The target is the putative aminoacrylate peracid reductase RutC.

Target sequence: MKRENILTGSPWEDKMGYCRAVRIGNIIEVSGTVAIVDGDKVKADDAFAQTINILERVEKVLEDLNVGMKDVIRTRIFTTNVDTFEDVARAHASFFKDIKPTTGFYGINQLVSPDYLVEIEFTAVLQ

Starting minibinder sequence: RLRLRRLERAANLKVKSRKIYPKDNRATFTLSNGTVVTLLSRTAIFYDADGKPEGAARYEDPLKDFDESFEELAKEIARAFLAQ

Here is the predicted structure of the unmutated complex.
Amino acid sequence: MKRENILTGSPWEDKMGYCRAVRIGNIIEVSGTVAIVDGDKVKADDAFAQTINILERVEKVLEDLNVGMKDVIRTRIFTTNVDTFEDVARAHASFFKDIKPTTGFYGINQLVSPDYLVEIEFTAVLQ
Amino acid sequence: RLRLRRLERAANLKVKSRKIYPKDNRATFTLSNGTVVTLLSRTAIFYDADGKPEGAARYEDPLKDFDESFEELAKEIARAFLAQ
């Protein structure tokens, strides 16, 4: 099986040694993704908008691989505030209510910046 | 008849203010009833008058060339959420 590494050109991809996504055969793994947070655009206190931003960003990554959100079988959701559950769930459902991947929702101490409320990992499998 | 009152108010919606970010494929429209619609490339987010995100609508084809003309789409999306 051939391995394809998808890079976005972030300096941290070289510094830490990671990819945006890896495809091996029919399995696609997408690295943990945070929102592009900006005070006027996606606010640090808005977990719903952060989750939507993450989902759109990952949808684009998958689309560039000829993979759809319909092929996502697993999401892992990490939040610094579990009280955001209902907001994150409604945002997740706007993409996934008919796809229904397996999903975990986890409270953690912090993400790499206090601006991030949510980080999501994705696994997709092509049939 | 809260549903009818929401529909009547939605029929009179005007855009009160707008923020357009063409480089970021985004536009935000504040409506006369205090609700807000943020248009992203494939998704619109609706915020109620209290600033709470109520939901998102997805479009089949991505939006591009964001400008003030998207205010009509923002009003349509707000009307759809207010009709629920």

All structures and outcomes described here were predicted by computation, and none was measured in an experiment.

The first step made two replacements in the binder, Leu40Tyr and Thr43Ser. Predicted affinity rose, and both were kept. Loop residue Leu40 had rested against target Glu56, whereas tyrosine hydrogen-bonded to the backbone of target Lys41, a bond that binder Arg26 lost. On the fourth strand, Ser43 kept threonine's hydrogen bonds to target Glu56 but no longer touched target Ile52. Neither replacement could be credited alone.

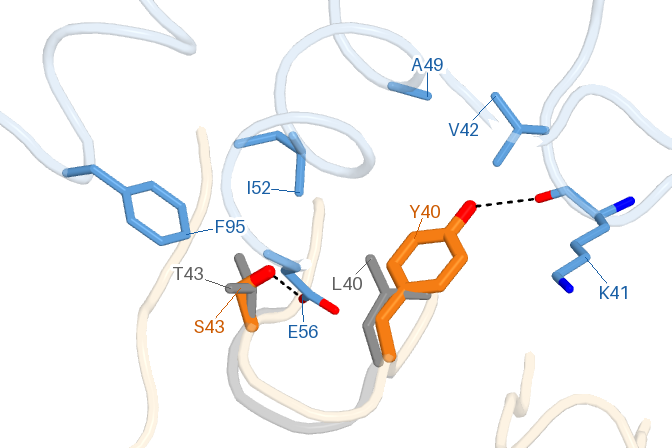
Thr43Ser and Leu40Tyr, with old side chains in gray, new ones in orange, and target residues including Lys41, Ile52 and Glu56 in blue. Only one of the repeated predictions is pictured each time, with dashes for its possible hydrogen bonds; only those that persist from model to model count as bonds in the text.

Next came Thr35Ser with Tyr40Leu. Predicted binding was improved, making this the best design so far. Leu40 returned to target Glu56, and binder Arg26 regained its bond to the backbone of target Lys41. Position 35, on the third strand, had no lasting target contact with either side chain, so its contribution was unclear.

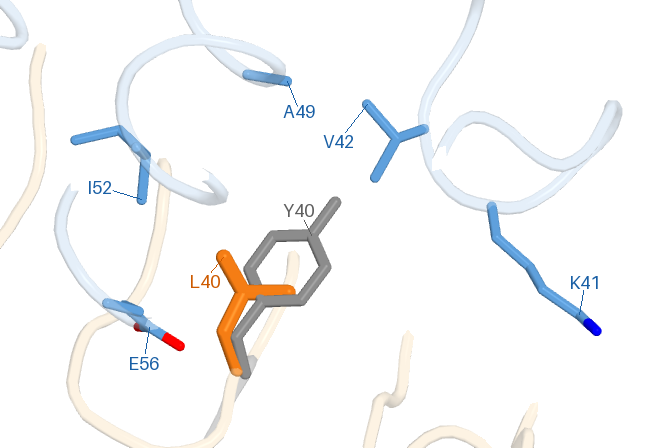
Tyr40Leu beside target Lys41, Val42 and Glu56.

Arg26Met, on the second strand, raised predicted affinity and was carried forward. Arginine had lain against target Lys41 and hydrogen-bonded to the backbone of target Asp40 and Lys41; methionine kept only the packing. A neutral chain may have covered the lysine's hydrocarbon stem without bringing another positive charge close.

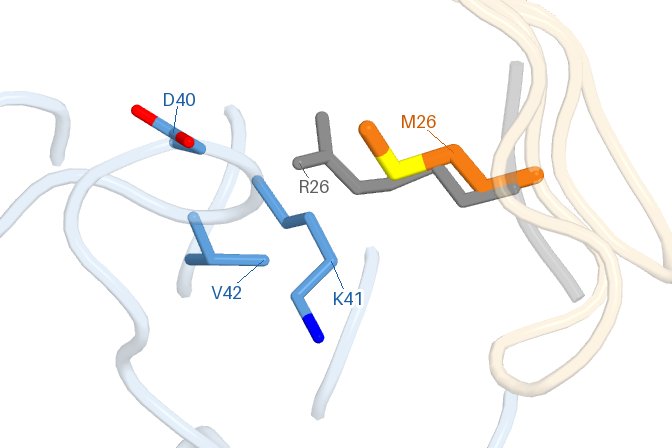
Arg26Met beside target Asp40, Lys41 and Val42.

With Leu40Asn and Gly55Leu, predicted affinity fell sharply, and the pair was dropped. Asn40 only grazed target Glu56, and binder Ser41 and Arg42 lost their backbone hydrogen bonds to that residue. On the fifth strand, Gly55 had hardly met the target, while leucine pressed against target Ser94. Either lost loop packing or added strand bulk could have been responsible.

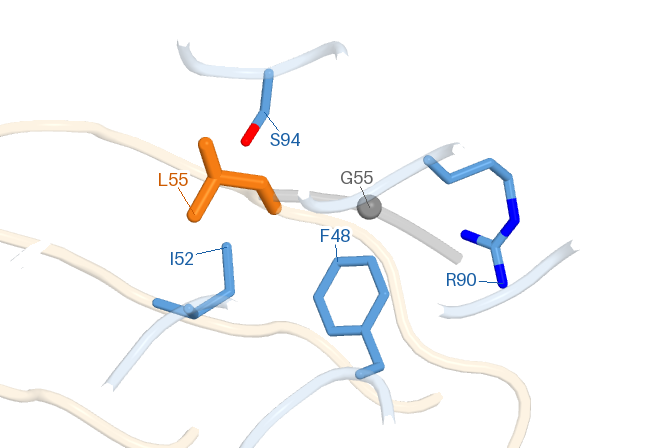
Gly55Leu among target Phe48, Ile52, Arg90 and Ser94.

The next step combined Arg42Glu and Ile45Arg, and predicted binding was greatly reduced. Loop residue Arg42 had formed salt bridges with target Glu59 and Glu63, and strand residue Ile45 had nestled against target Phe48, Ala49 and Ile52. The variant could not be placed reliably, so its contacts were unknown. An acid facing acids and a charge on a hydrophobic patch were both plausible liabilities.

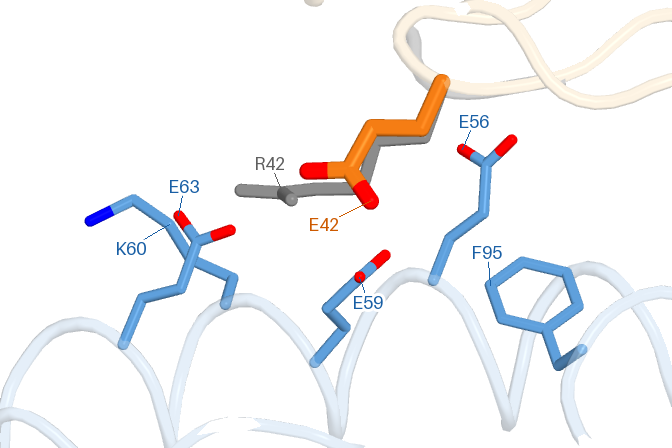
Arg42Glu near target Glu59, Lys60 and Glu63, with the variant laid onto the earlier design's pose.

Ser43His lowered predicted affinity steeply. Histidine preserved serine's hydrogen bonds to target Glu56 and added packing against target Ile52, Glu56 and Phe95. However, binder Arg42 lost its packing against target Glu59 and Lys60, as did binder Arg58 against target Phe95. The ring apparently made room for itself at its neighbors' expense, and serine stayed.

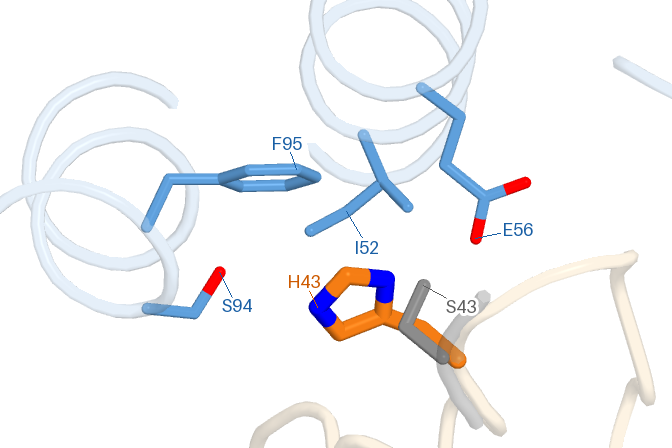
Ser43His among target Ile52, Glu56 and Phe95.

Leu40Phe left predicted binding essentially unchanged and was not adopted. Phenylalanine retained leucine's contact with target Glu56 and also reached target Val42 and Ile52. Extra hydrophobic contact here did not seem sufficient for a gain.

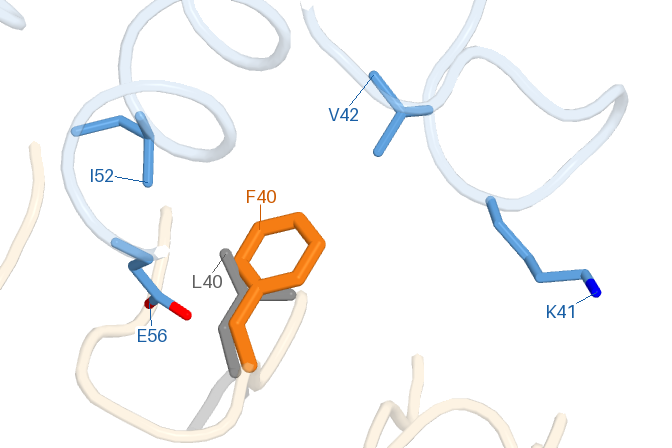
Leu40Phe beside target Val42, Ile52 and Glu56.

After Asn12Lys and Met26Glu, predicted affinity held about level, so the best design so far stood. Position 12, on the first helix, made no stable target contact before or after. Glu26 lay against target Lys41 as methionine had and added a salt bridge to it, but it also approached target Glu56. Attraction and repulsion may have cancelled.

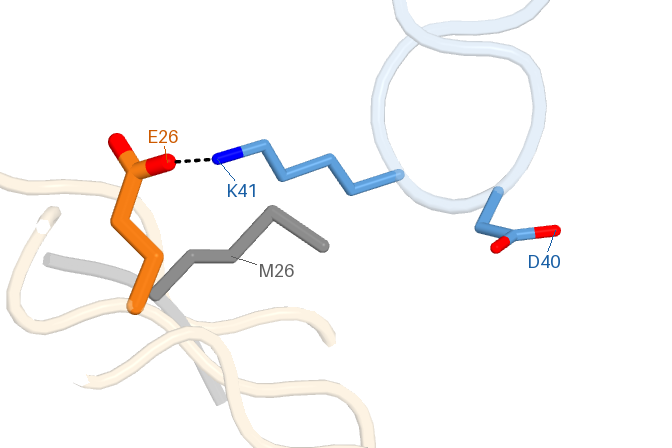
Met26Glu beside target Asp40 and Lys41.

Ile45Leu reduced predicted binding and was set aside. Both isomers touched target Phe48, Ala49 and Ile52. With leucine, though, binder Tyr47 gained contact with target Phe48 while binder Ala56 lost it, and backbone hydrogen bonds from the binder to target Glu56 and Arg90 disappeared. Moving the side chain's branch point probably altered how the surrounding sheet sat.

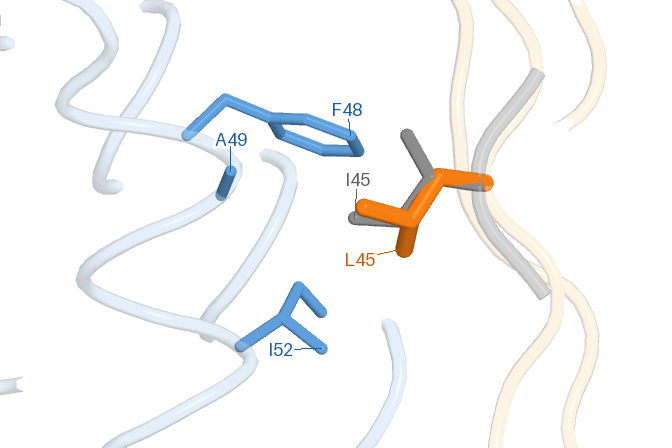
Ile45Leu against target Phe48, Ala49 and Ile52.

Gly55Asn and Ala56Leu, neighbors on the fifth strand, together caused a large fall in predicted affinity. Ala56 had fitted against target Phe48 and Ile52, but neither new residue held any consistent contact. The backbones of binder Pro53 and Glu54 also let go of target Arg90. This strand may have needed small residues to lie close to the target.

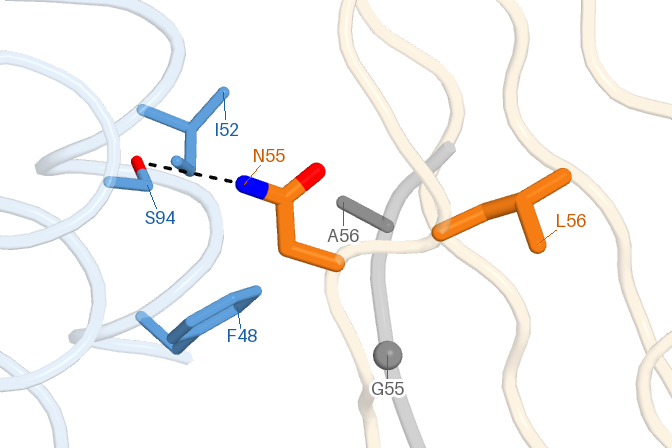
Ala56Leu and Gly55Asn near target Phe48, Ile52 and Ser94, with the old binder laid onto the new pose.

When Tyr21His was paired with Asp24Lys, predicted binding was much reduced. Tyr21, on the first strand, had leaned on target Asp40 and Lys41, whereas histidine merely brushed the aspartate. Loop position 24 exchanged a salt bridge with target Lys41 for bridges with target Asp38 and Asp40. The new charge pairs apparently did not make up for the lost hold on the lysine's side chain, although the two replacements were not separated.

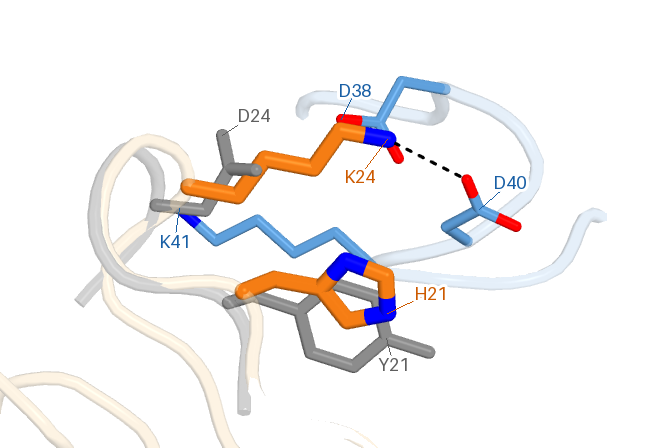
Asp24Lys and Tyr21His beside target Asp38, Asp40 and Lys41.

Pro53Trp sent predicted affinity far below that of the best design so far. The loop proline had sat against target Phe48, with its backbone hydrogen-bonded to target Arg90. Tryptophan lost both interactions and scarcely reached the arginine, while binder Glu54 came near the like-charged target Asp46. Proline's compact, rigid ring likely shaped this loop to fit.

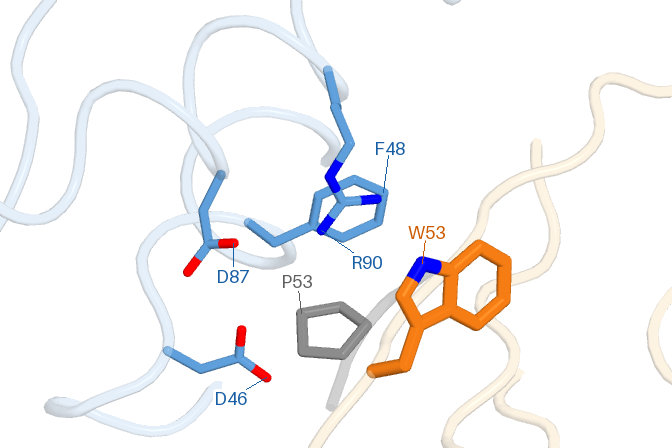
Pro53Trp near target Asp46, Phe48 and Arg90.

Gly55Ile was tried alone, and predicted binding was strongly reduced. Isoleucine reached target Ile52 and Ser94, which glycine had not, but binder Ser41 lost its backbone bond to target Glu56 and binder Arg42 its salt bridge to target Glu59. Every variant with a larger residue at position 55 had fared badly, suggesting that bulk there wedged the surfaces apart.

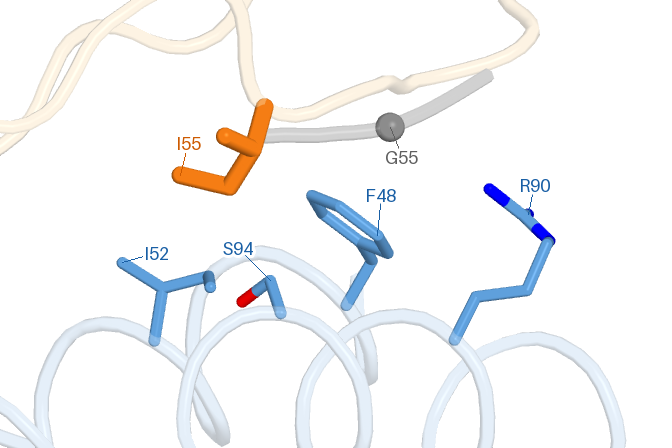
Gly55Ile among target Phe48, Ile52, Arg90 and Ser94.

Met26Glu with Val36Thr made no appreciable difference to predicted affinity, and neither was kept. Position 36, on the third strand, had no persistent target contact in either form. Glu26 again added a salt bridge to the packing against target Lys41 while lying near target Glu56, consistent with offsetting charges.

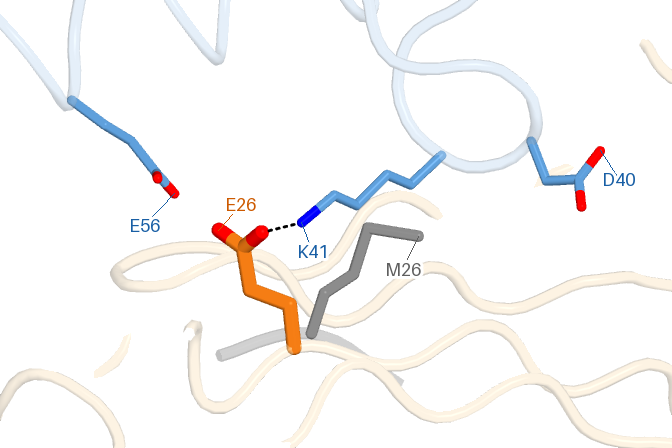
Met26Glu with target Asp40, Lys41 and Glu56.

Leu40Tyr, on its own, improved predicted binding and was retained. In place of leucine's contact with target Glu56, tyrosine lay against target Val42 and hydrogen-bonded to the backbone of target Lys41. Since phenylalanine had brought no gain, the hydroxyl was the likely source. Removing this tyrosine had been part of an improvement in the second step, but Thr35Ser came with it, and binder Arg26, then still present, may have competed for the same stretch of backbone.

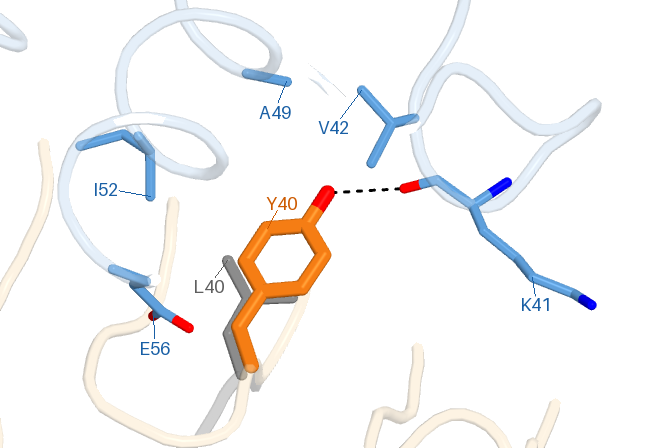
Leu40Tyr beside target Lys41, Val42 and Glu56.

Ile45Leu was then made in the Tyr40 design, and predicted affinity fell. Leucine still touched target Phe48, Ala49 and Ile52, but once more binder Tyr47 gained contact with target Phe48 as binder Ala56 lost it. The repeat suggested that shape mattered here as well as hydrophobicity, and isoleucine stayed.

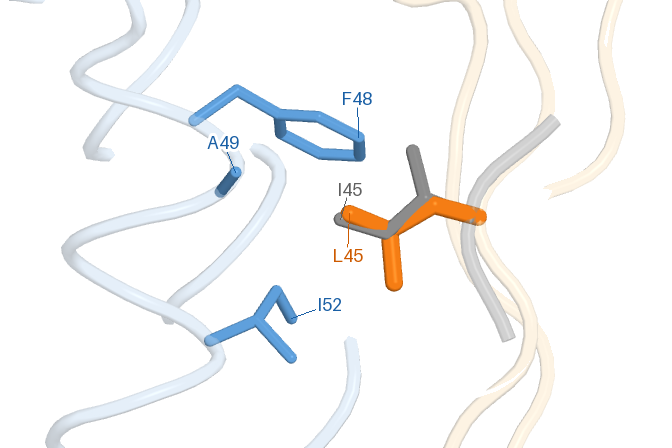
Ile45Leu with target Phe48, Ala49 and Ile52.

The best design overall carried Arg26Met, Thr35Ser, Leu40Tyr and Thr43Ser. Its interface was modelled with confidence, and its predicted binding was greatly improved over the start.

Final sequence: RLRLRRLERAANLKVKSRKIYPKDNMATFTLSNGSVVTLYSRSAIFYDADGKPEGAARYEDPLKDFDESFEELAKEIARAFLAQ

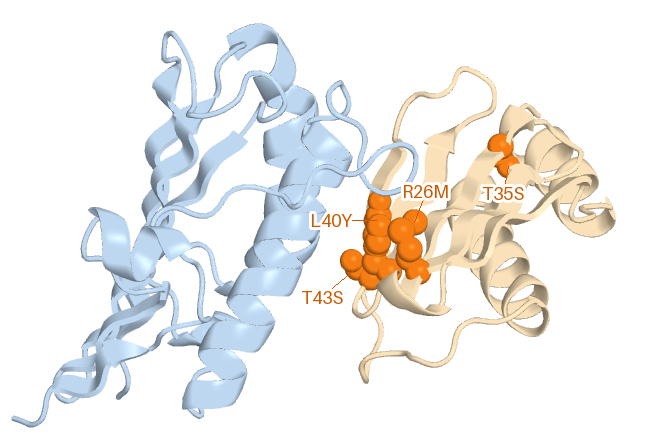
The whole final complex, with the target in pale blue, the binder in pale orange and the side chains that differ from the start as orange spheres.

The predictions favored a binder that fitted closely over the target's hydrophobic Phe48, Ala49 and Ile52, using a β-branched Ile45, a compact Pro53 and small residues at Gly55 and Ala56. Along the acidic face of the same target helix, they favored a small, polar Ser43 bonded to target Glu56, with binder Arg42 and Arg58 supplying positive charge to target Glu59 and, for Arg42, Glu63. Around target Lys41, the preferred binder offered an aromatic Tyr21, an acidic Asp24, methionine or glutamate rather than arginine at position 26, and Tyr40 to bond with the target backbone.

The changes to avoid were added bulk at binder positions 43, 53 and 55, and leucine at 45. Charge reversals at 24 and 42, arginine at 45, histidine at 21, asparagine at 40 and leucine at 56 were also disfavored, though only as members of pairs. New contacts often came with lower predicted affinity when they disturbed those already in place.